The starting design is a 64-residue, three-helix minibinder set against dTTP/UTP pyrophosphatase. Its first helix lies along a target helix, while the end of its second helix, the following loop and the start of its third meet the edge of a target strand.

Target sequence: MAELVLASGSDRRRELLLKLGLRFTVVRPEIDETLAPGMCADLAVQLVARAKAHAALALLNGRGAYVLAADTVVVGTTGPLGKPHTEARAKEMLRQLRGQRHVVLTGICALCPDTMKESTGLARSAVRMREFSDDELDQYVAGGEPLDKAGAYAVQGLGGSLVDAIGGRTDTVIGLDCQMAMQLLNEVGYPNPLPTAPDHPVALGKSATTRRPLASSNRTGSSR

Starting binder: GPKEYAKRAIKAEKLFIKEIEEAKQLPISQREARVRELVMKYFGELLTQKTLERLIRQAVEYLQ

Here is the predicted structure of the unmutated complex.
Amino acid sequence: MAELVLASGSDRRRELLLKLGLRFTVVRPEIDETLAPGMCADLAVQLVARAKAHAALALLNGRGAYVLAADTVVVGTTGPLGKPHTEARAKEMLRQLRGQRHVVLTGICALCPDTMKESTGLARSAVRMREFSDDELDQYVAGGEPLDKAGAYAVQGLGGSLVDAIGGRTDTVIGLDCQMAMQLLNEVGYPNPLPTAPDHPVALGKSATTRRPLASSNRTGSSR
Amino acid sequence: GPKEYAKRAIKAEKLFIKEIEEAKQLPISQREARVRELVMKYFGELLTQKTLERLIRQAVEYLQ
């Protein structure tokens, strides 16, 4: 049986793969995820995922395991939003996102241990945030969930109540497009990957108004 | 050791990104050829054909 390693410290990504019934172990790579200012987020998130996969492979020290890695960014009006780390920063980020559409990008990399062949991909989902109140914002931040989350929210957690709609796959917003992950593993020769990976439904906030469904977009940061 | 391998991979990616950014100085008609050259230079022996084509397309789109 071919061994699979998830190169991520994210409990959310681990839970997504567990729900697919895959057997895997976890490795937590340490890399410098800092990218140059002005770098295209579409390219950057894929290359950070690739760097994580290589760092994990190095930690495996010759163990013949396939590696799956991912990186996720929230792209707000000012560009990529990182982790807030403080309540003040979390509130600032959430105010920027409130009532608006933003994009979540997840880069994914798969590595074959024998051939060292790699595959990478970019998954993209659109998110529309509710016009949540200041009281809702303050209560959410005070609970602590947003402090280590890109964009200051977790759609799978309590932060789902701040979200009005998702265009595209929800698991991309959580942190890993599972269907793309299986496709990339297949591309590098992982035996018997799942032919499809259903999305992961989450509870969202209820909008008081009827709105058009949110479509996913193939572009990030385009002026056209 | 393992950290040194990861550092070299990250350095190569940063150099690739820098050269992609520099391709903005080329006429638009020449950018795709330069992108293909850079992608093959840095990743041609490692990435699958499908991944190479996706990366090329995305980098060309970024440089338009």

All structures and outcomes here are computed predictions, not measurements. Each variant is made from the reference, meaning the best design so far, and compared with it. Changes are always in the binder.

Q: In helix 3, T51 rests on target S119 and T120 and hydrogen-bonds to E187 and the T120 backbone, while A59 grazes target L43. Do T51->Y and A59->D raise predicted binding?

A: They don't; they lower it. The variant cannot be placed reliably, so its contacts are unknown. Tyrosine may be too bulky for threonine's niche, or aspartate may be uncomfortable beside a leucine.

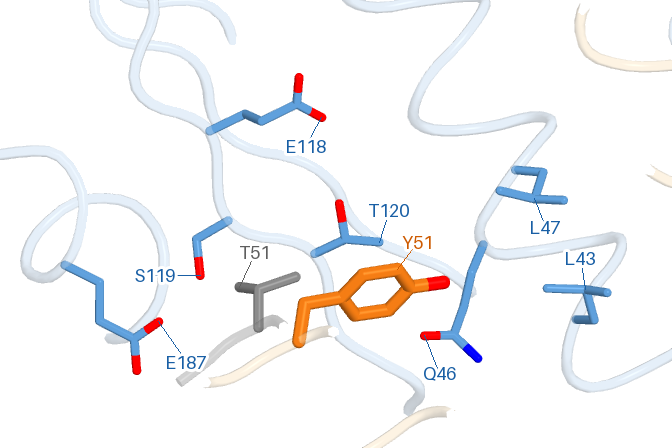
T51->Y, with the old side chain gray, the new one orange, and target residues including S119, T120 and E187 blue. The close-ups each come from a single predicted structure, whose polar contacts are dashed; some don't hold up in repeat predictions, and the text doesn't count them.

Q: In helix 1, Y5 lies against target H54 and hydrogen-bonds to it, and I17 touches target M39 and L47. Say we make Y5->F and I17->N. Gain, loss, or no real change in predicted binding?

A: A loss, with no dependable pose. Phenylalanine lacks the hydrogen-bonding hydroxyl, and asparagine brings a polar amide to a greasy patch. Either could be responsible.

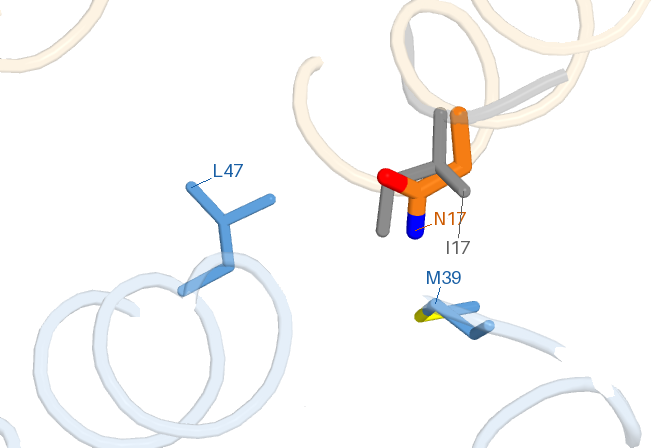
I17->N, overlaid on the reference pose, beside target M39 and L47.

Q: Y5 contacts target H54, I17 contacts target M39 and L47, and loop residue T48 pairs backbone to backbone with target E118. Do Y5->R, I17->L and T48->Q make a better or a worse binder?

A: A better one, by prediction, and it becomes the reference. L17 nestles among target L35, M39, L43, A44 and L47. R5 has no steady partner, and Q48 trades the strand pairing for a hydrogen bond to the backbone of target E187. Leucine's broader hydrophobic packing is a plausible cause, though it is not tested alone.

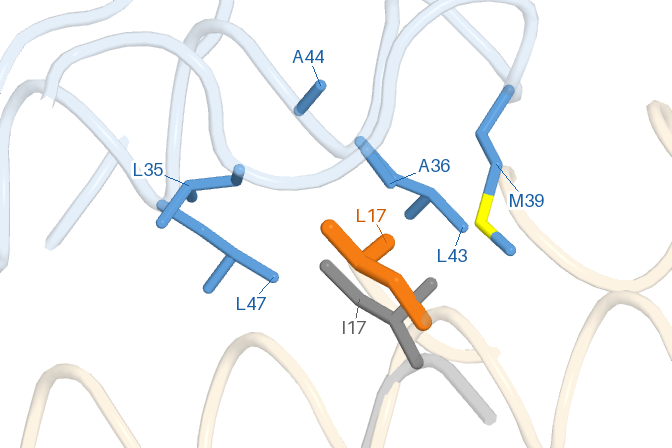
I17->L among target L35, M39, L43, A44 and L47.

Q: K14 in helix 1 forms a salt bridge with target D32 and touches target L35. L46, ending helix 2, only brushes target R50, M116 and E118. Do K14->R and L46->K bring stronger predicted binding?

A: No; it roughly matches the reference, and neither change is kept. R14 preserves the salt bridge and adds a hydrogen bond to the target D32 backbone, while K46 puts positive charge near target R50. Binder E61 also pairs with target R219. Gains and repulsion may cancel.

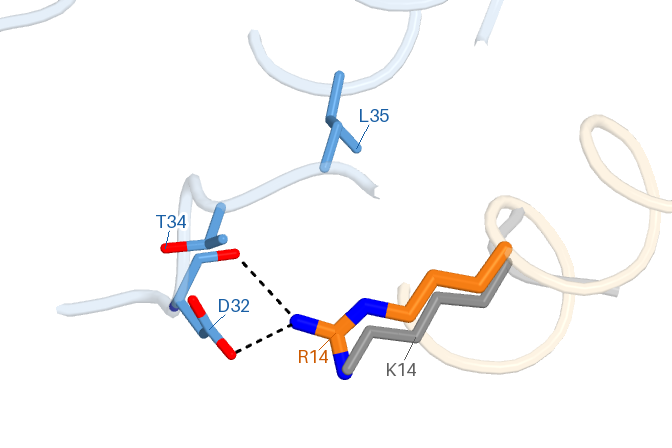
K14->R beside target D32, T34 and L35.

Q: A6 in helix 1 sits against target A55, and F43 in helix 2 against target L47 and R50. Do A6->E and F43->L raise modelled binding?

A: They don't; it falls, and the binder's placement becomes uncertain. Glutamate may not fit where alanine does, and leucine may cover less of the target helix than the aromatic ring.

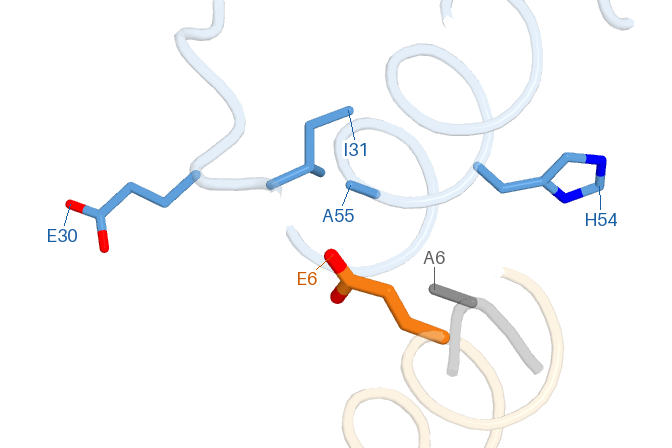
A6->E near target E30, I31, H54 and A55.

Q: Loop residue Q48 hydrogen-bonds to the backbone of target E187. Say we make Q48->T, returning to the starting residue. Gain, loss, or no real change?

A: A large predicted gain, giving a new reference. T48 pairs with the target E118 backbone again and hydrogen-bonds to target E187. Binder L46 also regains its backbone bond to target E118. Threonine branches at its beta carbon, which favors an extended backbone and probably helps the loop line up with the strand. The earlier triple variant thus seems to improve despite its glutamine.

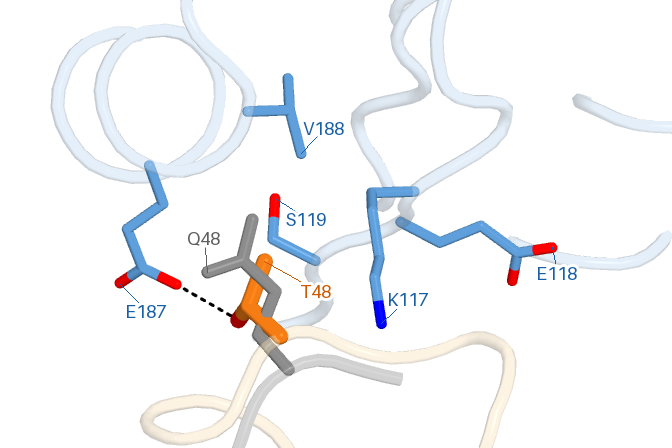
Q48->T beside target K117, E118, S119 and E187.

Q: R5 skims target H54, L57 and M116, F16 in helix 1 leans on target L47, and T51 hydrogen-bonds to target T120 and E187. Is the binder better or worse with R5->M, F16->Y and T51->N?

A: Far worse in the prediction, with no trustworthy pose. Disturbing threonine's hydrogen bonds is one possible cause, and adding a hydroxyl beside target L47 is another.

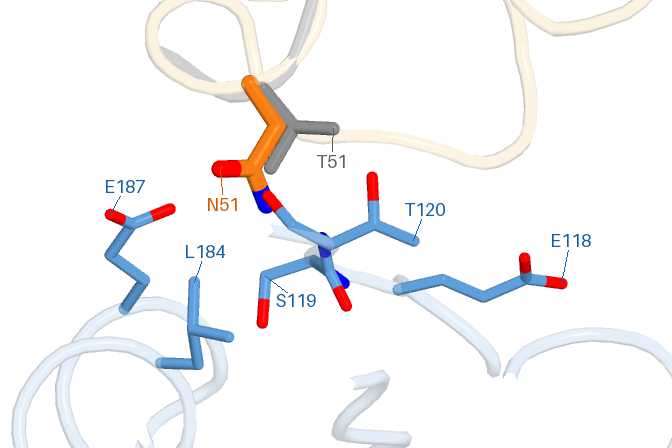
T51->N, overlaid on the reference pose, near target S119, T120 and E187.

Q: R5 lies at the fringe of target H54, L57 and M116, and L55 in helix 3 barely reaches target L43, Q46 and T120. Do R5->Q and L55->E strengthen binding?

A: No, predicted binding weakens sharply, and no reliable pose emerges. Such faint contacts do not explain the drop. L55 may support the binder's own fold, where a charge could be costly.

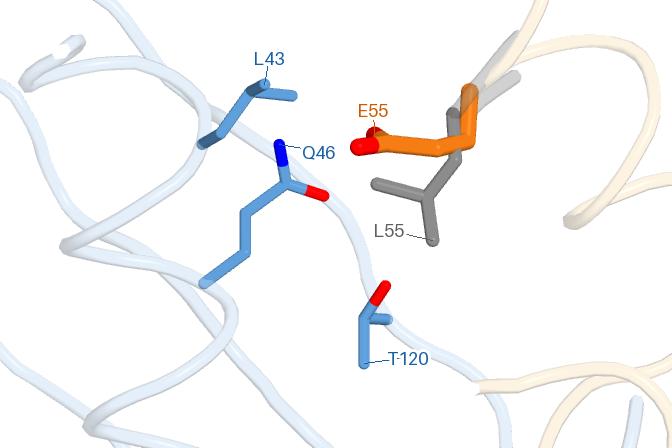
L55->E, overlaid on the reference pose, near target L43, Q46 and T120.

Q: A9 in helix 1 touches target H54. T48 and T51 bond to the target backbone at E118 and T120 respectively, and both to target E187. Do A9->I, T48->N and T51->E raise predicted binding?

A: They don't; they lower it. I9 still touches target H54, and E51 bonds to target T120 but no longer to E187. N48 has no steady contact, and binder L46 loses its backbone bond. A loosened grip on the strand is the likeliest explanation.

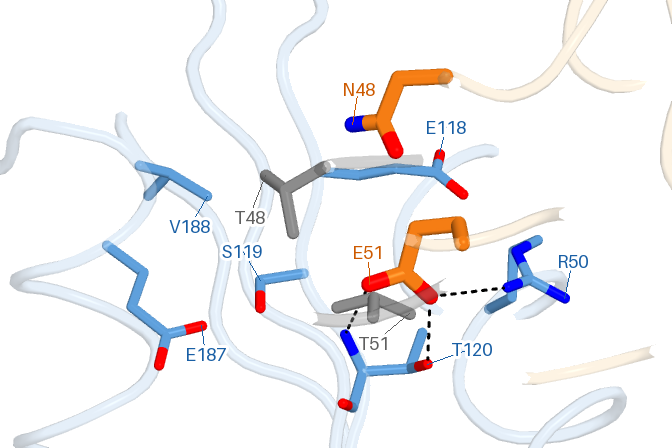
T51->E and T48->N with target E118, S119, T120 and E187.

Q: The binder's loop residue L47 rests on target E118, while K50 and Y62 in helix 3 touch target E187 and C40 respectively. Say we introduce L47->Y, K50->H and Y62->V. Gain, loss, or no real change?

A: A predicted loss. Y47 spreads over target R50, E118 and T120, H50 stays on target E187, and V62 touches target C40 and D42. However, binder I10 and E21 lose contact with target I31 and M39, so added local packing may come at the expense of helix 1.

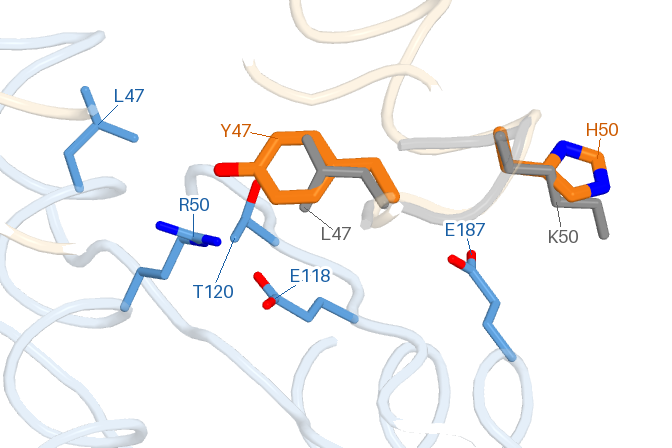
Binder L47->Y and K50->H with target R50, E118, T120 and E187.

Q: T48 pairs with the backbone of target E118 and hydrogen-bonds to target E187. Does T48->I make a better or a worse binder?

A: Neither; predicted binding stays comparable, and threonine remains. I48 keeps the backbone pairing and lies against target K117, S119 and E187. The hydroxyl therefore looks replaceable, and the beta-branched shape that both residues share probably matters more.

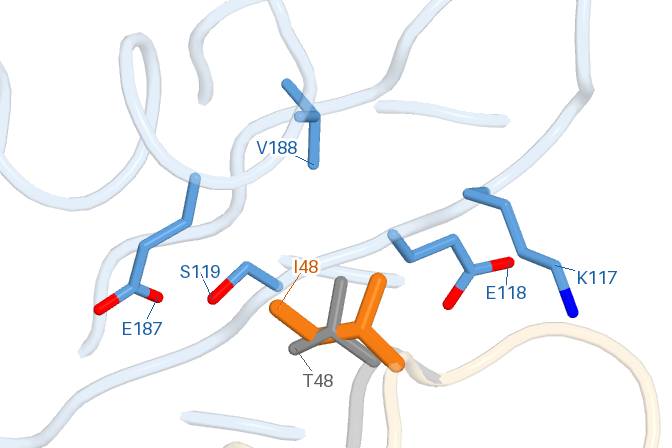
T48->I beside target K117, E118, S119 and E187.

Q: R54 in helix 3 hydrogen-bonds to the backbone of target T120 and forms a salt bridge with target E187. Does R54->I bring stronger binding than the reference?

A: No, predicted binding is far weaker, and the pose is unresolved. Isoleucine's side chain can make neither interaction, which suggests that arginine's reach and charge anchor this helix.

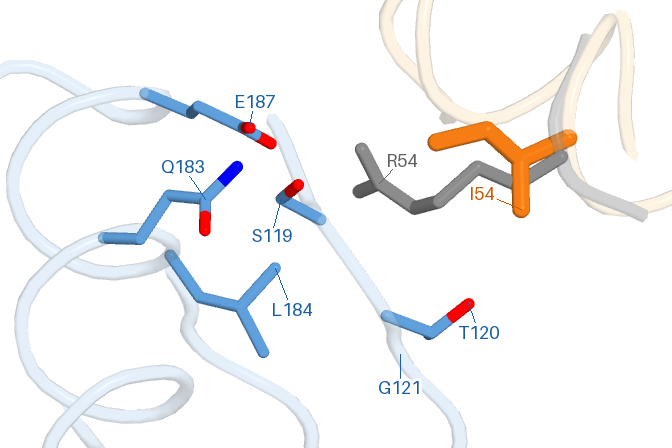
R54->I near target T120, G121, Q183 and E187.

Q: P2, at the start of helix 1, touches target A58, and K50 lies against target E187. Do P2->W and K50->A raise predicted binding?

A: They do, and both enter the reference. W2 covers target L57, A58, N61, G62 and M116, while A50 hardly reaches target E187. The large ring probably helps by burying more surface, although the two changes are not separated.

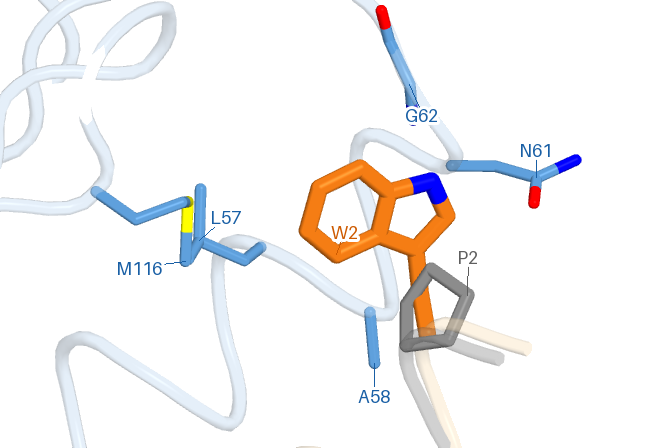
P2->W with target L57, A58, N61, G62 and M116.

Q: Binder L47 rests on target E118, and T48 bonds to target E118 and E187. Say we make L47->Y and T48->N. Gain, loss, or no real change?

A: A predicted loss. Y47 hydrogen-bonds to target E118 and touches target T120, but N48 again has no steady partner, and binder E21 leaves target M39 and C40. Each change also appears in an earlier weaker variant, so either may contribute.

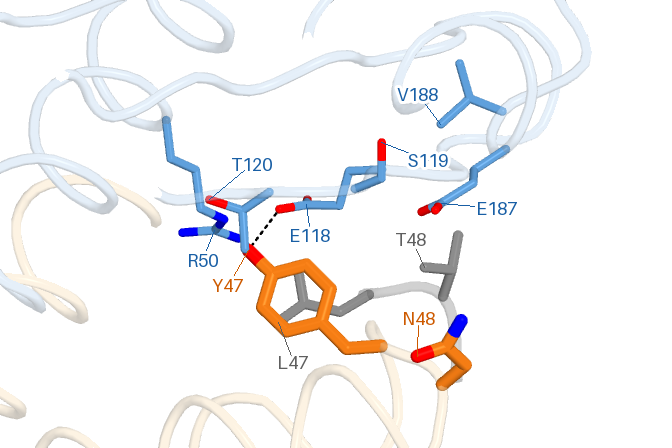
Binder L47->Y and T48->N with target R50, E118, T120 and E187.

Q: In helix 1, I10 sits on target A51 and F16 on target L47. Do I10->R and F16->N make a better or a worse binder?

A: A much worse one, by prediction, with no credible placement. Both changes put polar groups on a hydrophobic face, probably spoiling the fit between the helices.

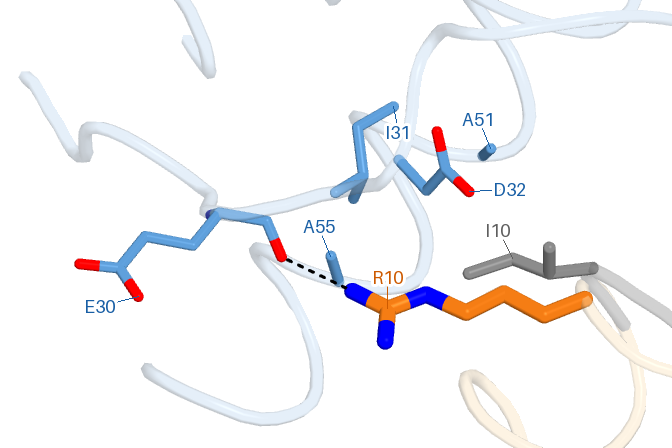
I10->R near target I31, D32, A51 and A55.

Q: E13 in helix 1 touches target L47 and forms a salt bridge with target R50, and L46 pairs backbones with target E118. Do E13->A and L46->D bring stronger binding?

A: Yes, stronger binding is predicted, and both are kept. A13 still touches target L47, while D46 takes over the salt bridge to target R50 and keeps the backbone bond, despite the like charge of target E118 nearby. Binder R5 and A6 settle against the target helix as W2 gives up some contacts. Position 46 may be the better place to meet the arginine, but neither change is tested alone.

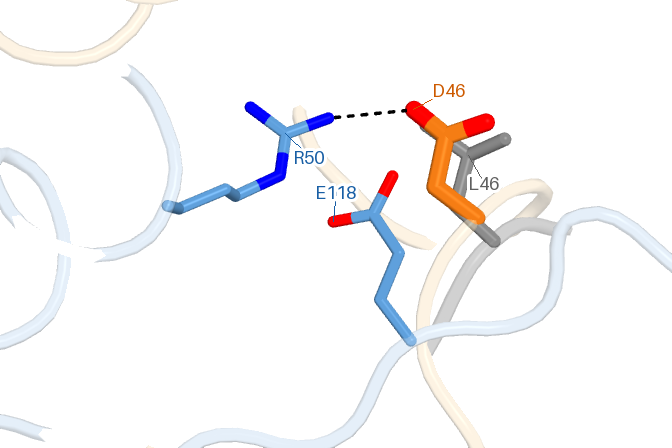
L46->D with target R50 and E118.

That variant is the best overall, and is predicted to bind far better than the start. It carries P2->W, Y5->R, E13->A, I17->L, L46->D and K50->A.

Final binder: GWKERAKRAIKAAKLFLKEIEEAKQLPISQREARVRELVMKYFGEDLTQATLERLIRQAVEYLQ

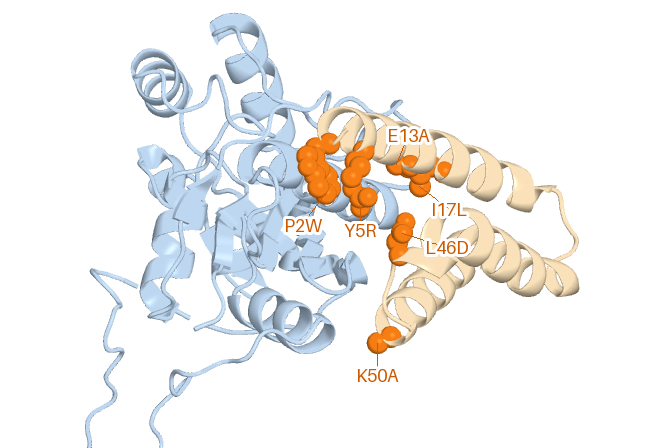
The final complex, with the target pale blue, the binder pale orange, and side chains that differ from the start as orange spheres.

The predictions favor a binder that joins a polar grip on the target strand to hydrophobic packing on the target helix. At the strand, binder positions 46 and 48 pair with the backbone of target E118, and 48 does best with a beta-branched residue, threonine or isoleucine. Binder T51 and R54 link target T120 and E187. The evidence is clearest for 48 and 54, which are changed singly.

Along the helix, the favored designs have leucine at 17 in the patch around target M39, hydrophobic I10, F16 and F43, small residues at 6, 9 and 13, and tryptophan at 2. Aspartate at 46 complements target R50. These preferences come from combined changes and are less certain.

The predictions argue against glutamine or asparagine at 48 and against giving up R54. More tentatively, they disfavor replacing T51, putting tyrosine at binder position 47, or bringing polar or charged side chains to positions 6, 10, 16, 17 and 55.